Student: The target is the polymerase beta nucleotidyltransferase domain-containing protein from Myxococcia, possibly just one domain of it. The binder is a 93-residue minibinder.
Target sequence: MDLEPARDRILREVSAVAVIYLFGSAARDDLHASSDVDLAFLADRPLDPVARFALQERIAGDLHRDVDLVDLRTASTVMRVQVIVGGQILFERDPAERALFEASALGAYARLNEARRDILEDVRRSGRVHG
Starting binder: NFNFDDEYDEFKEELPSIIEALKSLVEEAIESGDEEDIEFFKNFIETMKRVIRDFASSGGISSDDEKWFENMLGEFDEKERLLEDKLREIERR

Structure prediction before any mutation:
């Protein structure tokens, strides 16, 4: 699959993009004709959620596939790491900046993950957060 | 605004604690036998090592820091091997 149209549209429509990733099944070369394309970007400022959704739908048009577009500036630590670990970099403005973002996200995940897993197990057992 | 030196210093100070937290999570993944968790943490360690080596190859850090990072990366060697061995065991059946 040619992802240049998606990359180029993100760079055109979002100001000050630092990194763009392909992640999920498409990054593992497990893409079927009907599979979603999971994309993520990091920019200096968060993108307005309405603008992000509109951009997502335009990229879906470009690729003729459903697209999930994640704004890493506002994403959870878990989502950031799911993008980074096993993802493919489609664009990076500055490799040192990208590496530092990744280092920070991986570190935050390691510290938070035990606490988060404990909370999620409590939710599955007790339903306290599952509302 | 992004400030490389401030973020770098903070990461460097926290890295030993991050490594210890990761070792605990890796042990849990290996004990669980859950292939997805084991593969995830194998890839996590590989990503962390690549990220640190990208810093080192930039030429923007001191040789003392570069050596220090290599020592910290060595902390993962046993756990990484255990994860790889566990994946091979699961795939062989």
């Amino acid at each position: 699959m040619d992802l240049e149209p998606a990359r180029d549209r993100i760079l055109r429509e979002v100001s000050a993009v630092a990194v763009i990733y392909l992640f999920g099944s498409a990054a593992r070369d497990d893409l079927h004709a009907s599979s979603d394309v999971d994309l993520a970007f990091l920019a200096d400022r968060p993108l307005d959620p309405v603008a992000r959704f509109a951009l997502q739908e335009r990229i879906a048009g470009d690729l003729h596939r459903d697209v999930d577009l994640v704004d890493l500036r506002t994403a959870s630590t878990v989502m950031r790491v799911q993008v980074i670990v096993g993802g493919q970099i489609l664009f990076e403005r500055d490799p040192a900046e990208r590496a530092l973002f990744e280092a920070s996200a991986l570190g935050a995940y390691a510290r938070l993950n035990e606490a988060r897993r404990d909370i999620l197990e409590d939710v599955r057992r007790s339903g306290r957060v599952h509302g | 605004n992004f400030n490389f030196d401030d973020e770098y210093d903070e990461f460097k100070e926290e890295l030993p604690s991050i490594i210890e937290a990761l070792k605990s999570l890796v042990e849990e993944a290996i004990e669980s036998g859950d292939e997805e968790d084991i593969e995830f943490f194998k890839n996590f360690i590989e990503t962390m090592k690549r990220v640190i080596r990208d810093f080192a190859s930039s030429g923007g850090i001191s040789s003392d820091d570069e050596k220090w990072f290599e020592n910290m990366l060595g902390e993962f060697d046993e756990k990484e091997r255990l994860l790889e061995d566990k994946l091979r065991e699961i795939e062989r059946r």
How does the starting design sit?

Tutor: In the model, the binder's helices 1 and 2 lie against the target's helical surface, while its helix 3 stays off it. From helix 1, the binder's Phe4, Glu7 and Phe11 run along target Leu100 and Ala103, Glu14 forms a salt bridge with Arg111, and Leu25 reaches Asn113. From helix 2, Phe40 and Phe44 cover Val81, Val85 and Tyr109, Arg50 pairs with Glu102, and Asp54 pairs with Arg98. Everything here is computed: a model predicts the complexes and judges each change in binding, and nothing has been measured.

Student: Trial 1 combines Asn1→His, Ala21→Val, Val51→Ile and Gly59→Arg. What were those residues doing?

Tutor: Asn1 and Gly59, both in loops, have no steady target contact. On helix 1, Ala21 rests on target Ala110; on helix 2, Val51 sits against Ala99, Glu102 and Ala103. Together the mutations are predicted to be beneficial, so all four enter the working design. Val21 now also reaches Glu114, and Ile51 adds Leu106. Arg59 only grazes Ala96. Larger oily side chains probably fill this surface better, though the trial can't divide the credit.

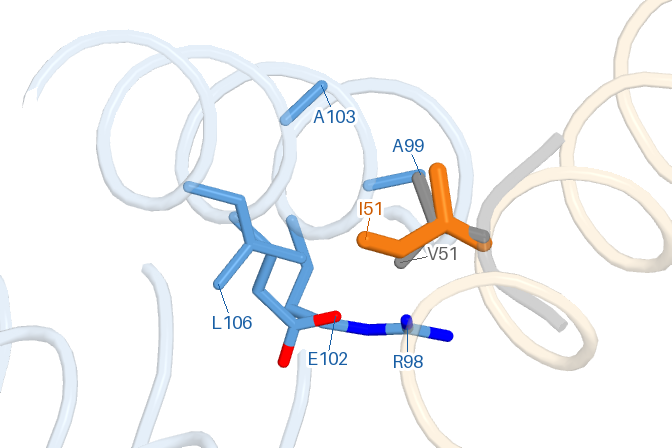
Close-up of Val51→Ile, with the old side chain gray, the new one orange, and target residues Arg98, Ala99, Glu102, Ala103 and Leu106 blue. These views use one predicted model apiece and draw its polar contacts as dashes; the discussion ignores those that don't recur across predictions.

Student: Trial 2 is Tyr8→Arg, Phe11→Leu and Phe44→Gln. What is at stake?

Tutor: Tyr8 lightly touches target Leu100, and Phe11 sits on Ala103. Phe44, on helix 2, covers Val81, Val85, Leu106 and Tyr109. The modelled interface deteriorates badly, and the working design stays as it was. Arg8 loses its light touch and Leu11 keeps Ala103, while Gln44 holds only Val85 and Leu106. A polar side chain in an oily patch is a likely contributor, but the three mutations came together.

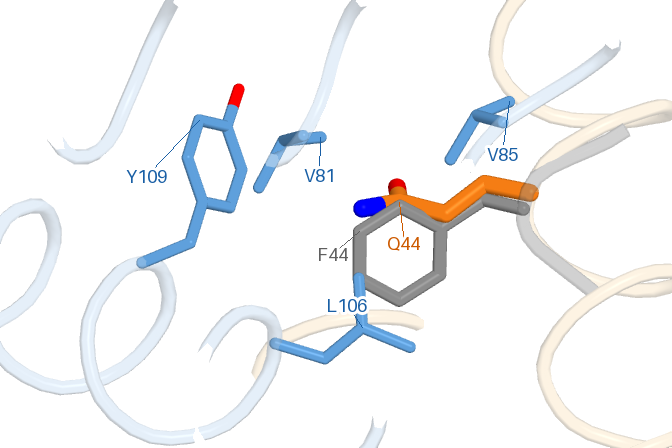
Close-up of Phe44→Gln beside target residues Val81, Val85, Leu106 and Tyr109.

Student: Trial 3 has Glu7→Leu, Phe40→Leu and Glu66→Gln. Where do these sit?

Tutor: Glu7, on helix 1, lies on target Leu100. Phe40, on helix 2, covers Val81, Val85 and Tyr109, and Glu66, on helix 3, touches nothing steadily. This set is predicted to be strongly deleterious and is dropped. Leu7 still meets Leu100, but Leu40 loses Val81 and only brushes Val85 and Tyr109. The smaller, non-aromatic side chain may leave that patch poorly covered, though no variant here isolates it.

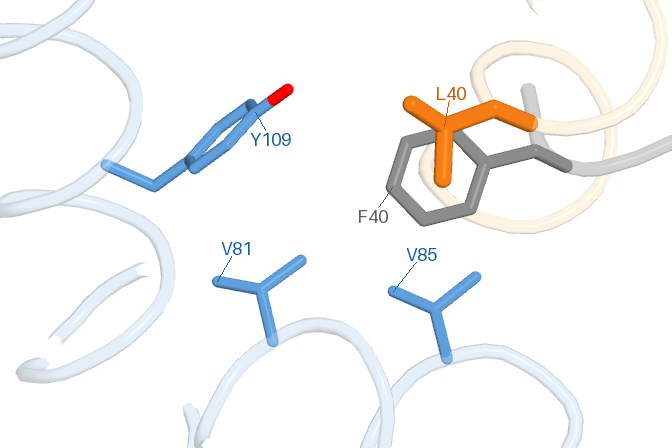
Close-up of Phe40→Leu beside target residues Val81, Val85 and Tyr109.

Student: Trial 4 changes Leu25→Phe, Phe40→Tyr, Arg50→Gly and Arg59→Trp. What contacts do they start from?

Tutor: Leu25 rests on target Asn113, and Phe40 on Val81, Val85 and Tyr109. Arg50 forms a salt bridge with Glu102 despite lying near the like-charged Arg98, and Arg59 grazes Ala96. The combination is predicted to be strongly deleterious, so the working design is unchanged. The model doesn't settle on a trustworthy pose, so there are no new contacts to read. Losing Arg50's charge may contribute, but that is only a guess.

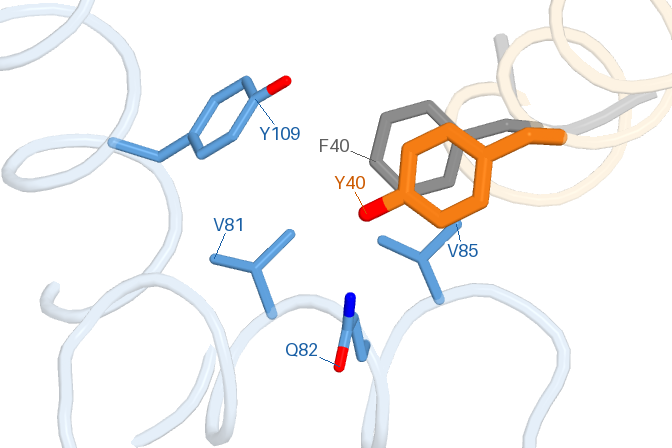
Close-up of Phe40→Tyr, the variant laid onto the earlier design's pose, with target residues Val81, Gln82, Val85 and Tyr109.

Student: Trial 5 brings Leu25→Met, Glu28→Val, Phe44→Trp and Thr47→Leu. How does that play out?

Tutor: Before the change, Leu25 meets target Asn113, Glu28 brushes Arg117, Phe44 covers the Val81, Val85, Leu106 and Tyr109 patch, and Thr47 lightly touches its rim. The prediction is neutral, and the mutations are not kept. Met25 adds Tyr109 and Leu47 sits firmly on Ile84, Val85 and Leu106, but Trp44 gives up Val81 and Val85, and Val28 loses Arg117. Gains and losses plausibly cancel.

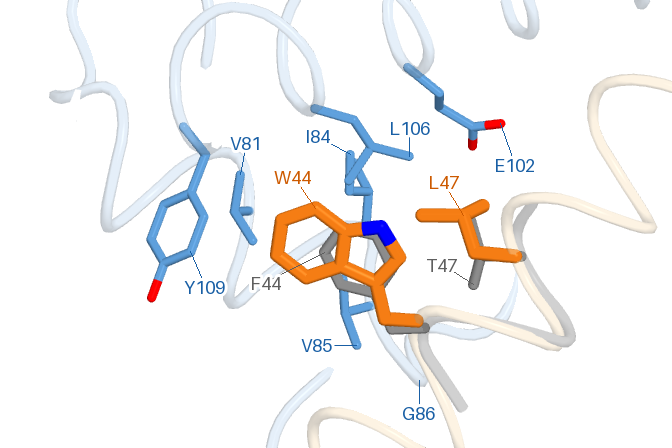
Close-up of Phe44→Trp and Thr47→Leu beside target residues Val81, Ile84, Val85, Gly86, Glu102, Leu106 and Tyr109.

Student: Trial 6 tries Phe4→Tyr, Val21→Leu and Phe44→Asp. What do the old residues hold?

Tutor: Phe4 lies on target Ala96 and Leu100, Val21 on Ala110 and Glu114, and Phe44 on its usual oily patch. The modelled interface is much worse, and the working design stands. Tyr4 keeps both contacts and Leu21 even adds Arg111, whereas Asp44 merely skims Val85, Leu106 and Tyr109. A charged group facing oily residues is the likeliest problem, though the trial doesn't prove it.

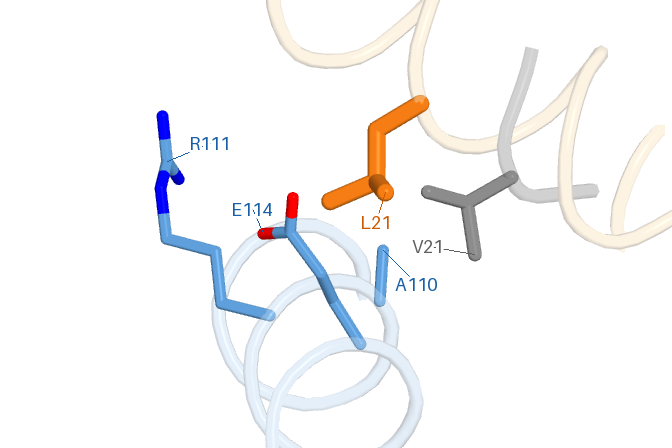
Close-up of Val21→Leu beside target residues Ala110, Arg111 and Glu114.

Student: Trial 7 is a single mutation, Arg50→Leu. What does that arginine do?

Tutor: It sits on helix 2, forming a salt bridge with target Glu102 while also lying near Arg98, whose charge is the same. Replacing it is predicted to be deleterious, so Arg50 stays. Leu50 makes no steady target contact. Because nothing else changed, the loss belongs to this position, and the missing charge pair with Glu102 is the probable reason.

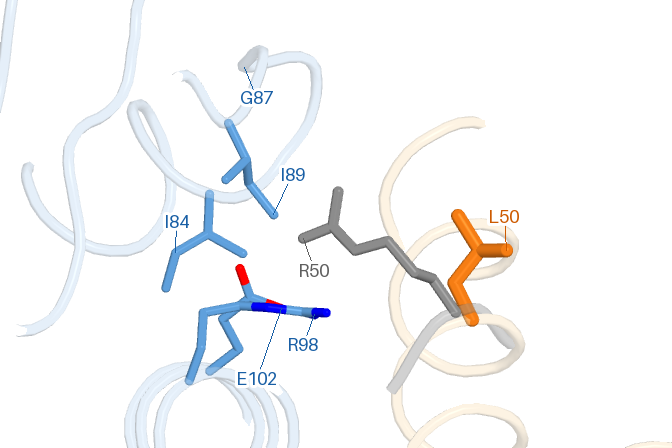
Close-up of Arg50→Leu beside target residues Ile84, Gly87, Ile89, Arg98 and Glu102.

Student: Trial 8 is Leu15→Val, also alone. Does Leu15 touch the target?

Tutor: No, it is on helix 1 but has no steady target contact. Even so, the mutation is predicted to be beneficial, and Val15 joins the working design. Val15 touches nothing on the target either, but the whole pose shifts. Glu10 and Phe11 now reach Leu100 and Glu14 reaches Ala103, while Phe2 and Phe4 leave Leu100 and Ile18 leaves Ala110. The effect must be indirect, and the contacts don't show how it arises.

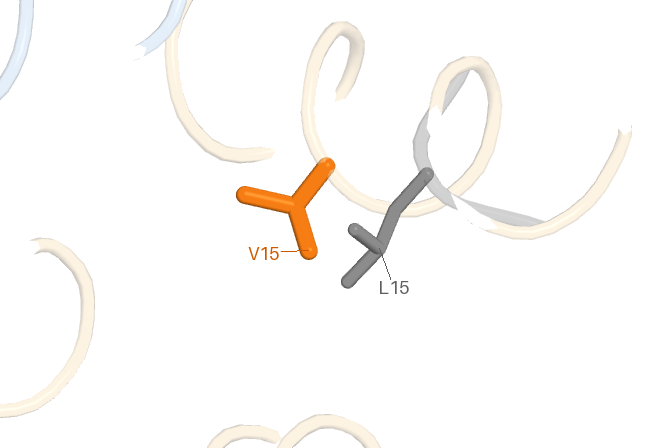
Close-up of Leu15→Val, where no target residue is close enough to be drawn.

Student: Trial 9 is Trp68→Phe, on helix 3. What happens there?

Tutor: Trp68 has no steady contact with the target. The smaller aromatic is predicted to be deleterious, and Trp68 is retained. Phe68 doesn't touch the target either, yet Glu10 and Phe11 lose Leu100 and Glu14 loses Ala103, while Phe40 and Asn43 gain Val85. Trp68 may help support the binder's own shape, but the target contacts can't confirm that.

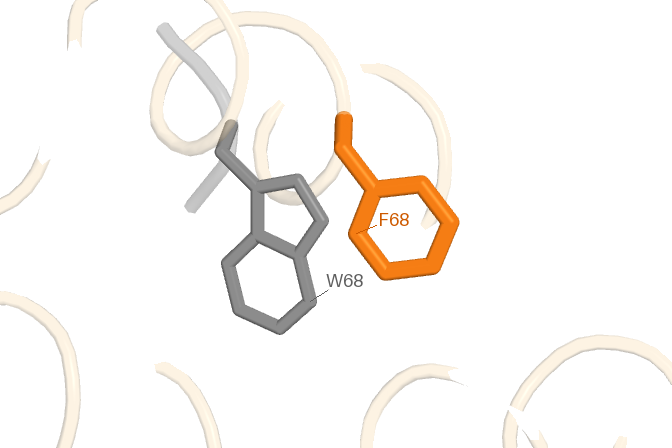
Close-up of Trp68→Phe, where no target residue is close enough to be drawn.

Student: Trial 10 makes Asp6→Glu, Glu7→Gln, Val21→Ser and Ser24→Ile. All are on helix 1?

Tutor: Yes. Asp6 touches nothing steadily, Glu7 lies on target Leu100, Val21 on Ala110 and Glu114, and Ser24 hydrogen-bonds to Arg117. The outcome is neutral, and none is carried forward. Gln7 keeps Leu100, Ser21 keeps Ala110 and hydrogen-bonds to Glu114, and Ile24 rests on Arg117. Contacts have mostly changed in kind rather than vanished, which may be why little moves.

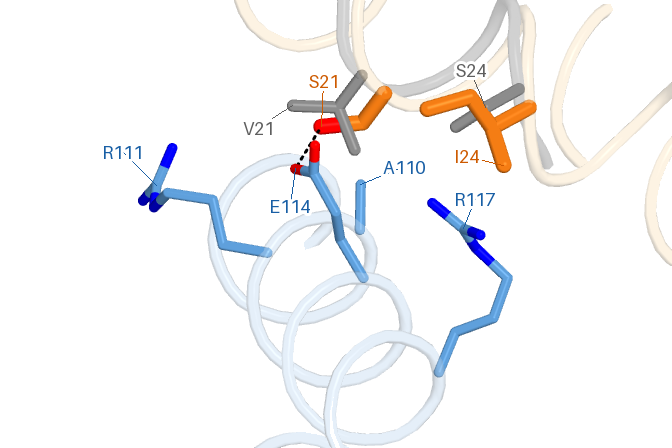
Close-up of Val21→Ser and Ser24→Ile beside target residues Ala110, Arg111, Glu114 and Arg117.

Student: Trial 11 tests Val21→Thr by itself. Is a hydroxyl welcome there?

Tutor: Val21 starts on target Ala110 and Glu114. The threonine is predicted to be deleterious, and Val21 remains. Thr21 still meets Ala110 and hydrogen-bonds to Glu114, so the local contacts look sound. Elsewhere, Phe11 loses Leu100 and Glu14 loses Ala103 and Ser104, while Phe40 and Phe44 gain Val85. Those losses along helix 1 may outweigh the new hydrogen bond.

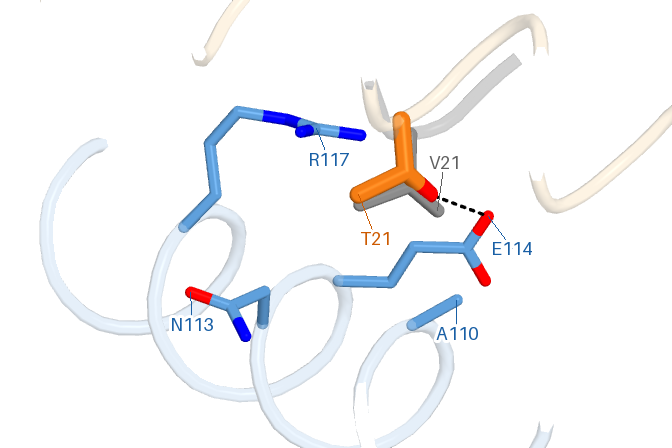
Close-up of Val21→Thr, the old binder laid onto the new pose, with target residues Ala110, Asn113, Glu114 and Arg117.

Student: Trial 12 joins Glu7→Leu, Glu28→Ser and Asn43→Arg. Leu7 has appeared before; what about this setting?

Tutor: Glu7 lies on target Leu100, Glu28 forms a salt bridge with Arg117, and Asn43, on helix 2, grazes Val85. The modelled interface improves, and all three mutations enter the working design. Leu7 now sits on Ala96 and Glu97, Ser28 swaps the salt bridge for a hydrogen bond to Arg117, and Arg43 still only grazes Val85. An oily residue beside Ala96 is a plausible help, but the credit is shared.

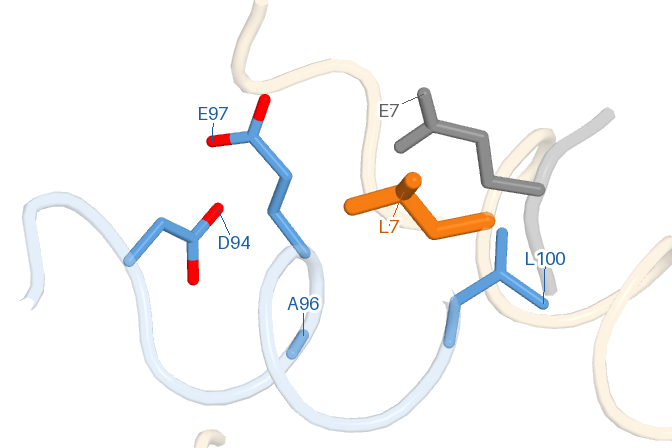
Close-up of Glu7→Leu beside target residues Asp94, Ala96, Glu97 and Leu100.

Student: Trial 13 is Glu14→Arg, Leu25→Lys, Thr47→Ala and Asp54→Asn. What would they disturb?

Tutor: Glu14 forms a salt bridge with target Arg111, and Asp54 another with Arg98. Leu25 lies across Ala110, Asn113, Glu114 and Arg117, and Thr47 against Val85 and Leu106. The set is predicted to be strongly deleterious and is discarded. No reliable pose emerges, so the new contacts are unknown. Placing Arg14 near Arg111 would set like charges together, a likely but unisolated part of the trouble.

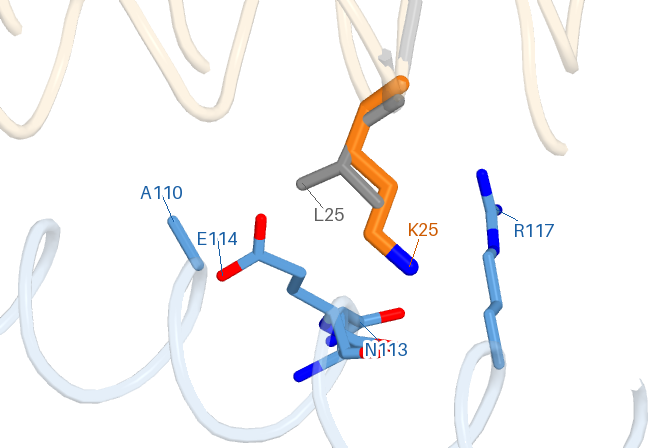
Close-up of Leu25→Lys, the variant laid onto the earlier design's pose, with target residues Ala110, Asn113, Glu114 and Arg117.

Student: Trial 14 has Phe2→Leu, Ile19→Leu, Ser24→Val and Gly74→Asp. Do any of these matter to the target?

Tutor: Phe2, in the leading loop, rests on target Arg93, and Ser24 brushes Glu114 and Arg117. Ile19 and Gly74 make no steady contact. The mutations are predicted to be neutral as a group, and the working design keeps its residues. Leu2 lets go of Arg93, and Val24 only brushes Glu114. These were mostly light or absent contacts, so a small effect is unsurprising.

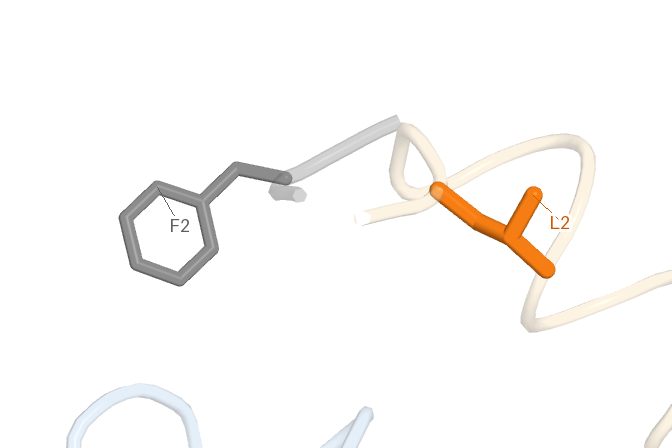
Close-up of Phe2→Leu, the old binder laid onto the new pose, where no target residue is close enough to be drawn.

Student: Trial 15 is His1→Lys, Val21→Asn and Ser24→Lys. How does added polarity fare?

Tutor: His1 has no steady contact, Val21 covers target Ala110, Arg111 and Glu114, and Ser24 brushes Glu114 and Arg117. The verdict is neutral, so nothing is adopted. Asn21 loses Glu114, while Lys24 forms a salt bridge with that same residue but also lies near the like-charged Arg117. Attraction and repulsion may roughly offset each other.

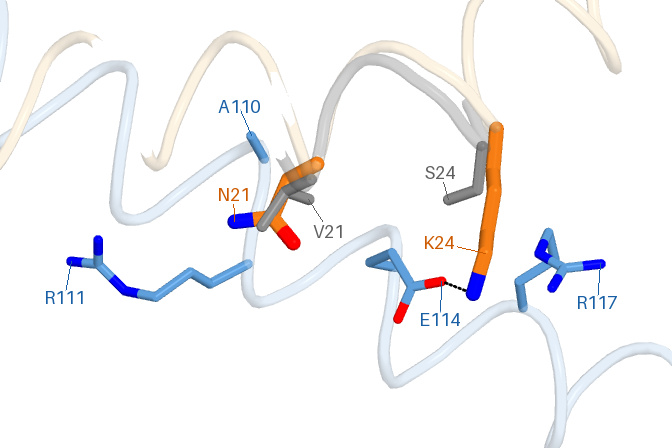
Close-up of Val21→Asn and Ser24→Lys beside target residues Ala110, Arg111, Glu114 and Arg117.

Student: Trial 16 takes Leu7→Arg, Val21→Ser, Met48→Val and Gly60→Pro. What is given up?

Tutor: Leu7 lies on target Ala96 and Glu97, Val21 on Ala110, Arg111 and Glu114, and Met48, on helix 2, on Leu106. Gly60 touches nothing steadily. Again the change is predicted to be neutral, and the working design holds. Arg7 moves to Leu100, Ser21 hydrogen-bonds to Glu114, and Val48 barely reaches Leu106, probably because it is shorter. Phe2 and Thr47 pick up Ala96 and Ile84, which may compensate.

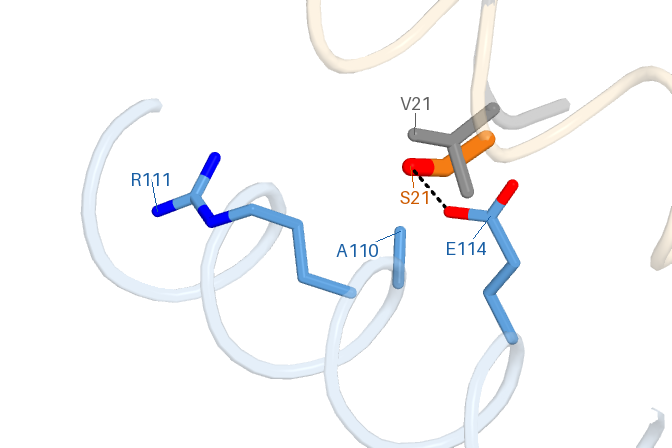
Close-up of Val21→Ser beside target residues Ala110, Arg111 and Glu114.

Student: Trial 17 is Ala29→Arg, Arg50→Lys, Ile51→Met and Phe55→Leu. Lysine keeps the charge; is that enough?

Tutor: Arg50 forms a salt bridge with target Glu102, and its side chain hydrogen-bonds to the backbone of Ile84. Ile51 covers Ala99, Glu102 and Ala103, Phe55 covers Ala96 and Ala99, and Ala29 is idle. The modelled interface deteriorates sharply, and the set is rejected. Lys50 keeps only its closeness to Arg98, Met51 holds its contacts, and Leu55 trades Ala96 for Leu100 as the pose shifts. Losing Arg50's favorable partners probably hurts, but the blame can't be assigned.

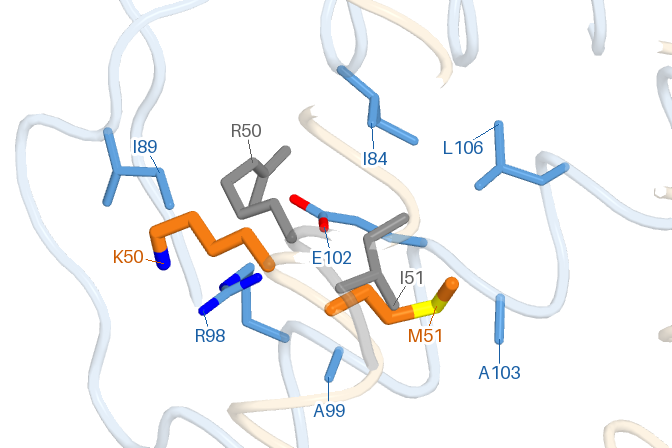
Close-up of Ile51→Met and Arg50→Lys beside target residues Ile84, Ile89, Arg98, Ala99, Glu102, Ala103 and Leu106.

Student: Trial 18 is Met48→Trp alone. Would a big aromatic suit Leu106?

Tutor: Met48 already rests on target Leu106. The tryptophan is predicted to be strongly deleterious, and Met48 stays. Trp48 keeps Leu106 and even adds Ala103, but Leu7 leaves Ala96 and Glu97, and Glu10 leaves Leu100. The extra bulk probably disturbs the fit between the helices and the target.

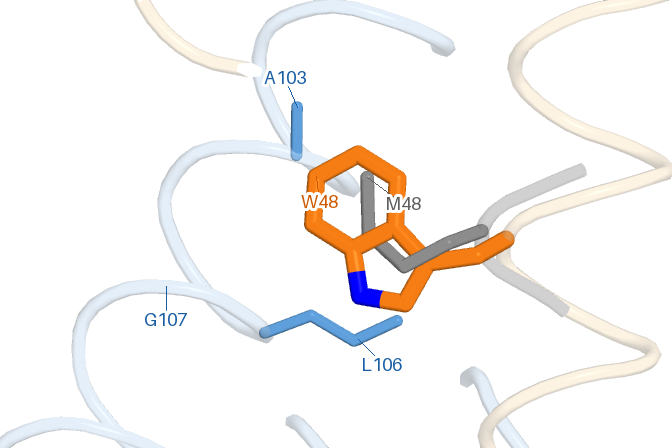
Close-up of Met48→Trp beside target residues Ala103, Leu106 and Gly107.

Student: So which design is best overall?

Tutor: It is the working design left by trial 12, carrying Asn1→His, Glu7→Leu, Leu15→Val, Ala21→Val, Glu28→Ser, Asn43→Arg, Val51→Ile and Gly59→Arg. It is predicted to bind far better than the start, in a confidently modelled pose.
Final binder: HFNFDDLYDEFKEEVPSIIEVLKSLVESAIESGDEEDIEFFKRFIETMKRIIRDFASSRGISSDDEKWFENMLGEFDEKERLLEDKLREIERR

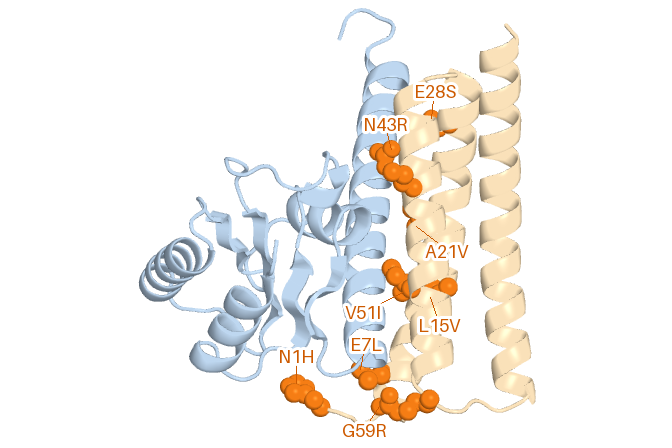
The whole final complex, with the target pale blue, the binder pale orange, and the side chains that differ from the start as orange spheres.

Student: What does this target want from a binder?

Tutor: The predictions favor oily side chains along binder helix 1, with Phe4, Leu7, Phe11, Ile18, Val21 and Leu25 following the target from Ala96 to Arg117. Position 7 is tolerant, since Gln and Arg came out neutral in mixed sets. At 21, Val is the safest choice: Thr alone is deleterious, though Ser and Asn pass as neutral in company.

On helix 2, the predictions favor Phe at 40 and an aromatic at 44, over Val81, Val85, Leu106 and Tyr109. Gln and Asp at 44 appear only in strongly deleterious sets, while Trp sits in a neutral one. Met48 suits Leu106, and Trp there is best avoided.

Charge needs matching. Arg50 facing Glu102 has the clearest support, since Leu alone is deleterious and both Gly and Lys sit in failing sets. Glu14 with Arg111 and Asp54 with Arg98 look worth keeping, on weaker evidence because they changed only together. Finally, residues off the interface count too: Val15 helps and Trp68 is worth keeping, though neither touches the target.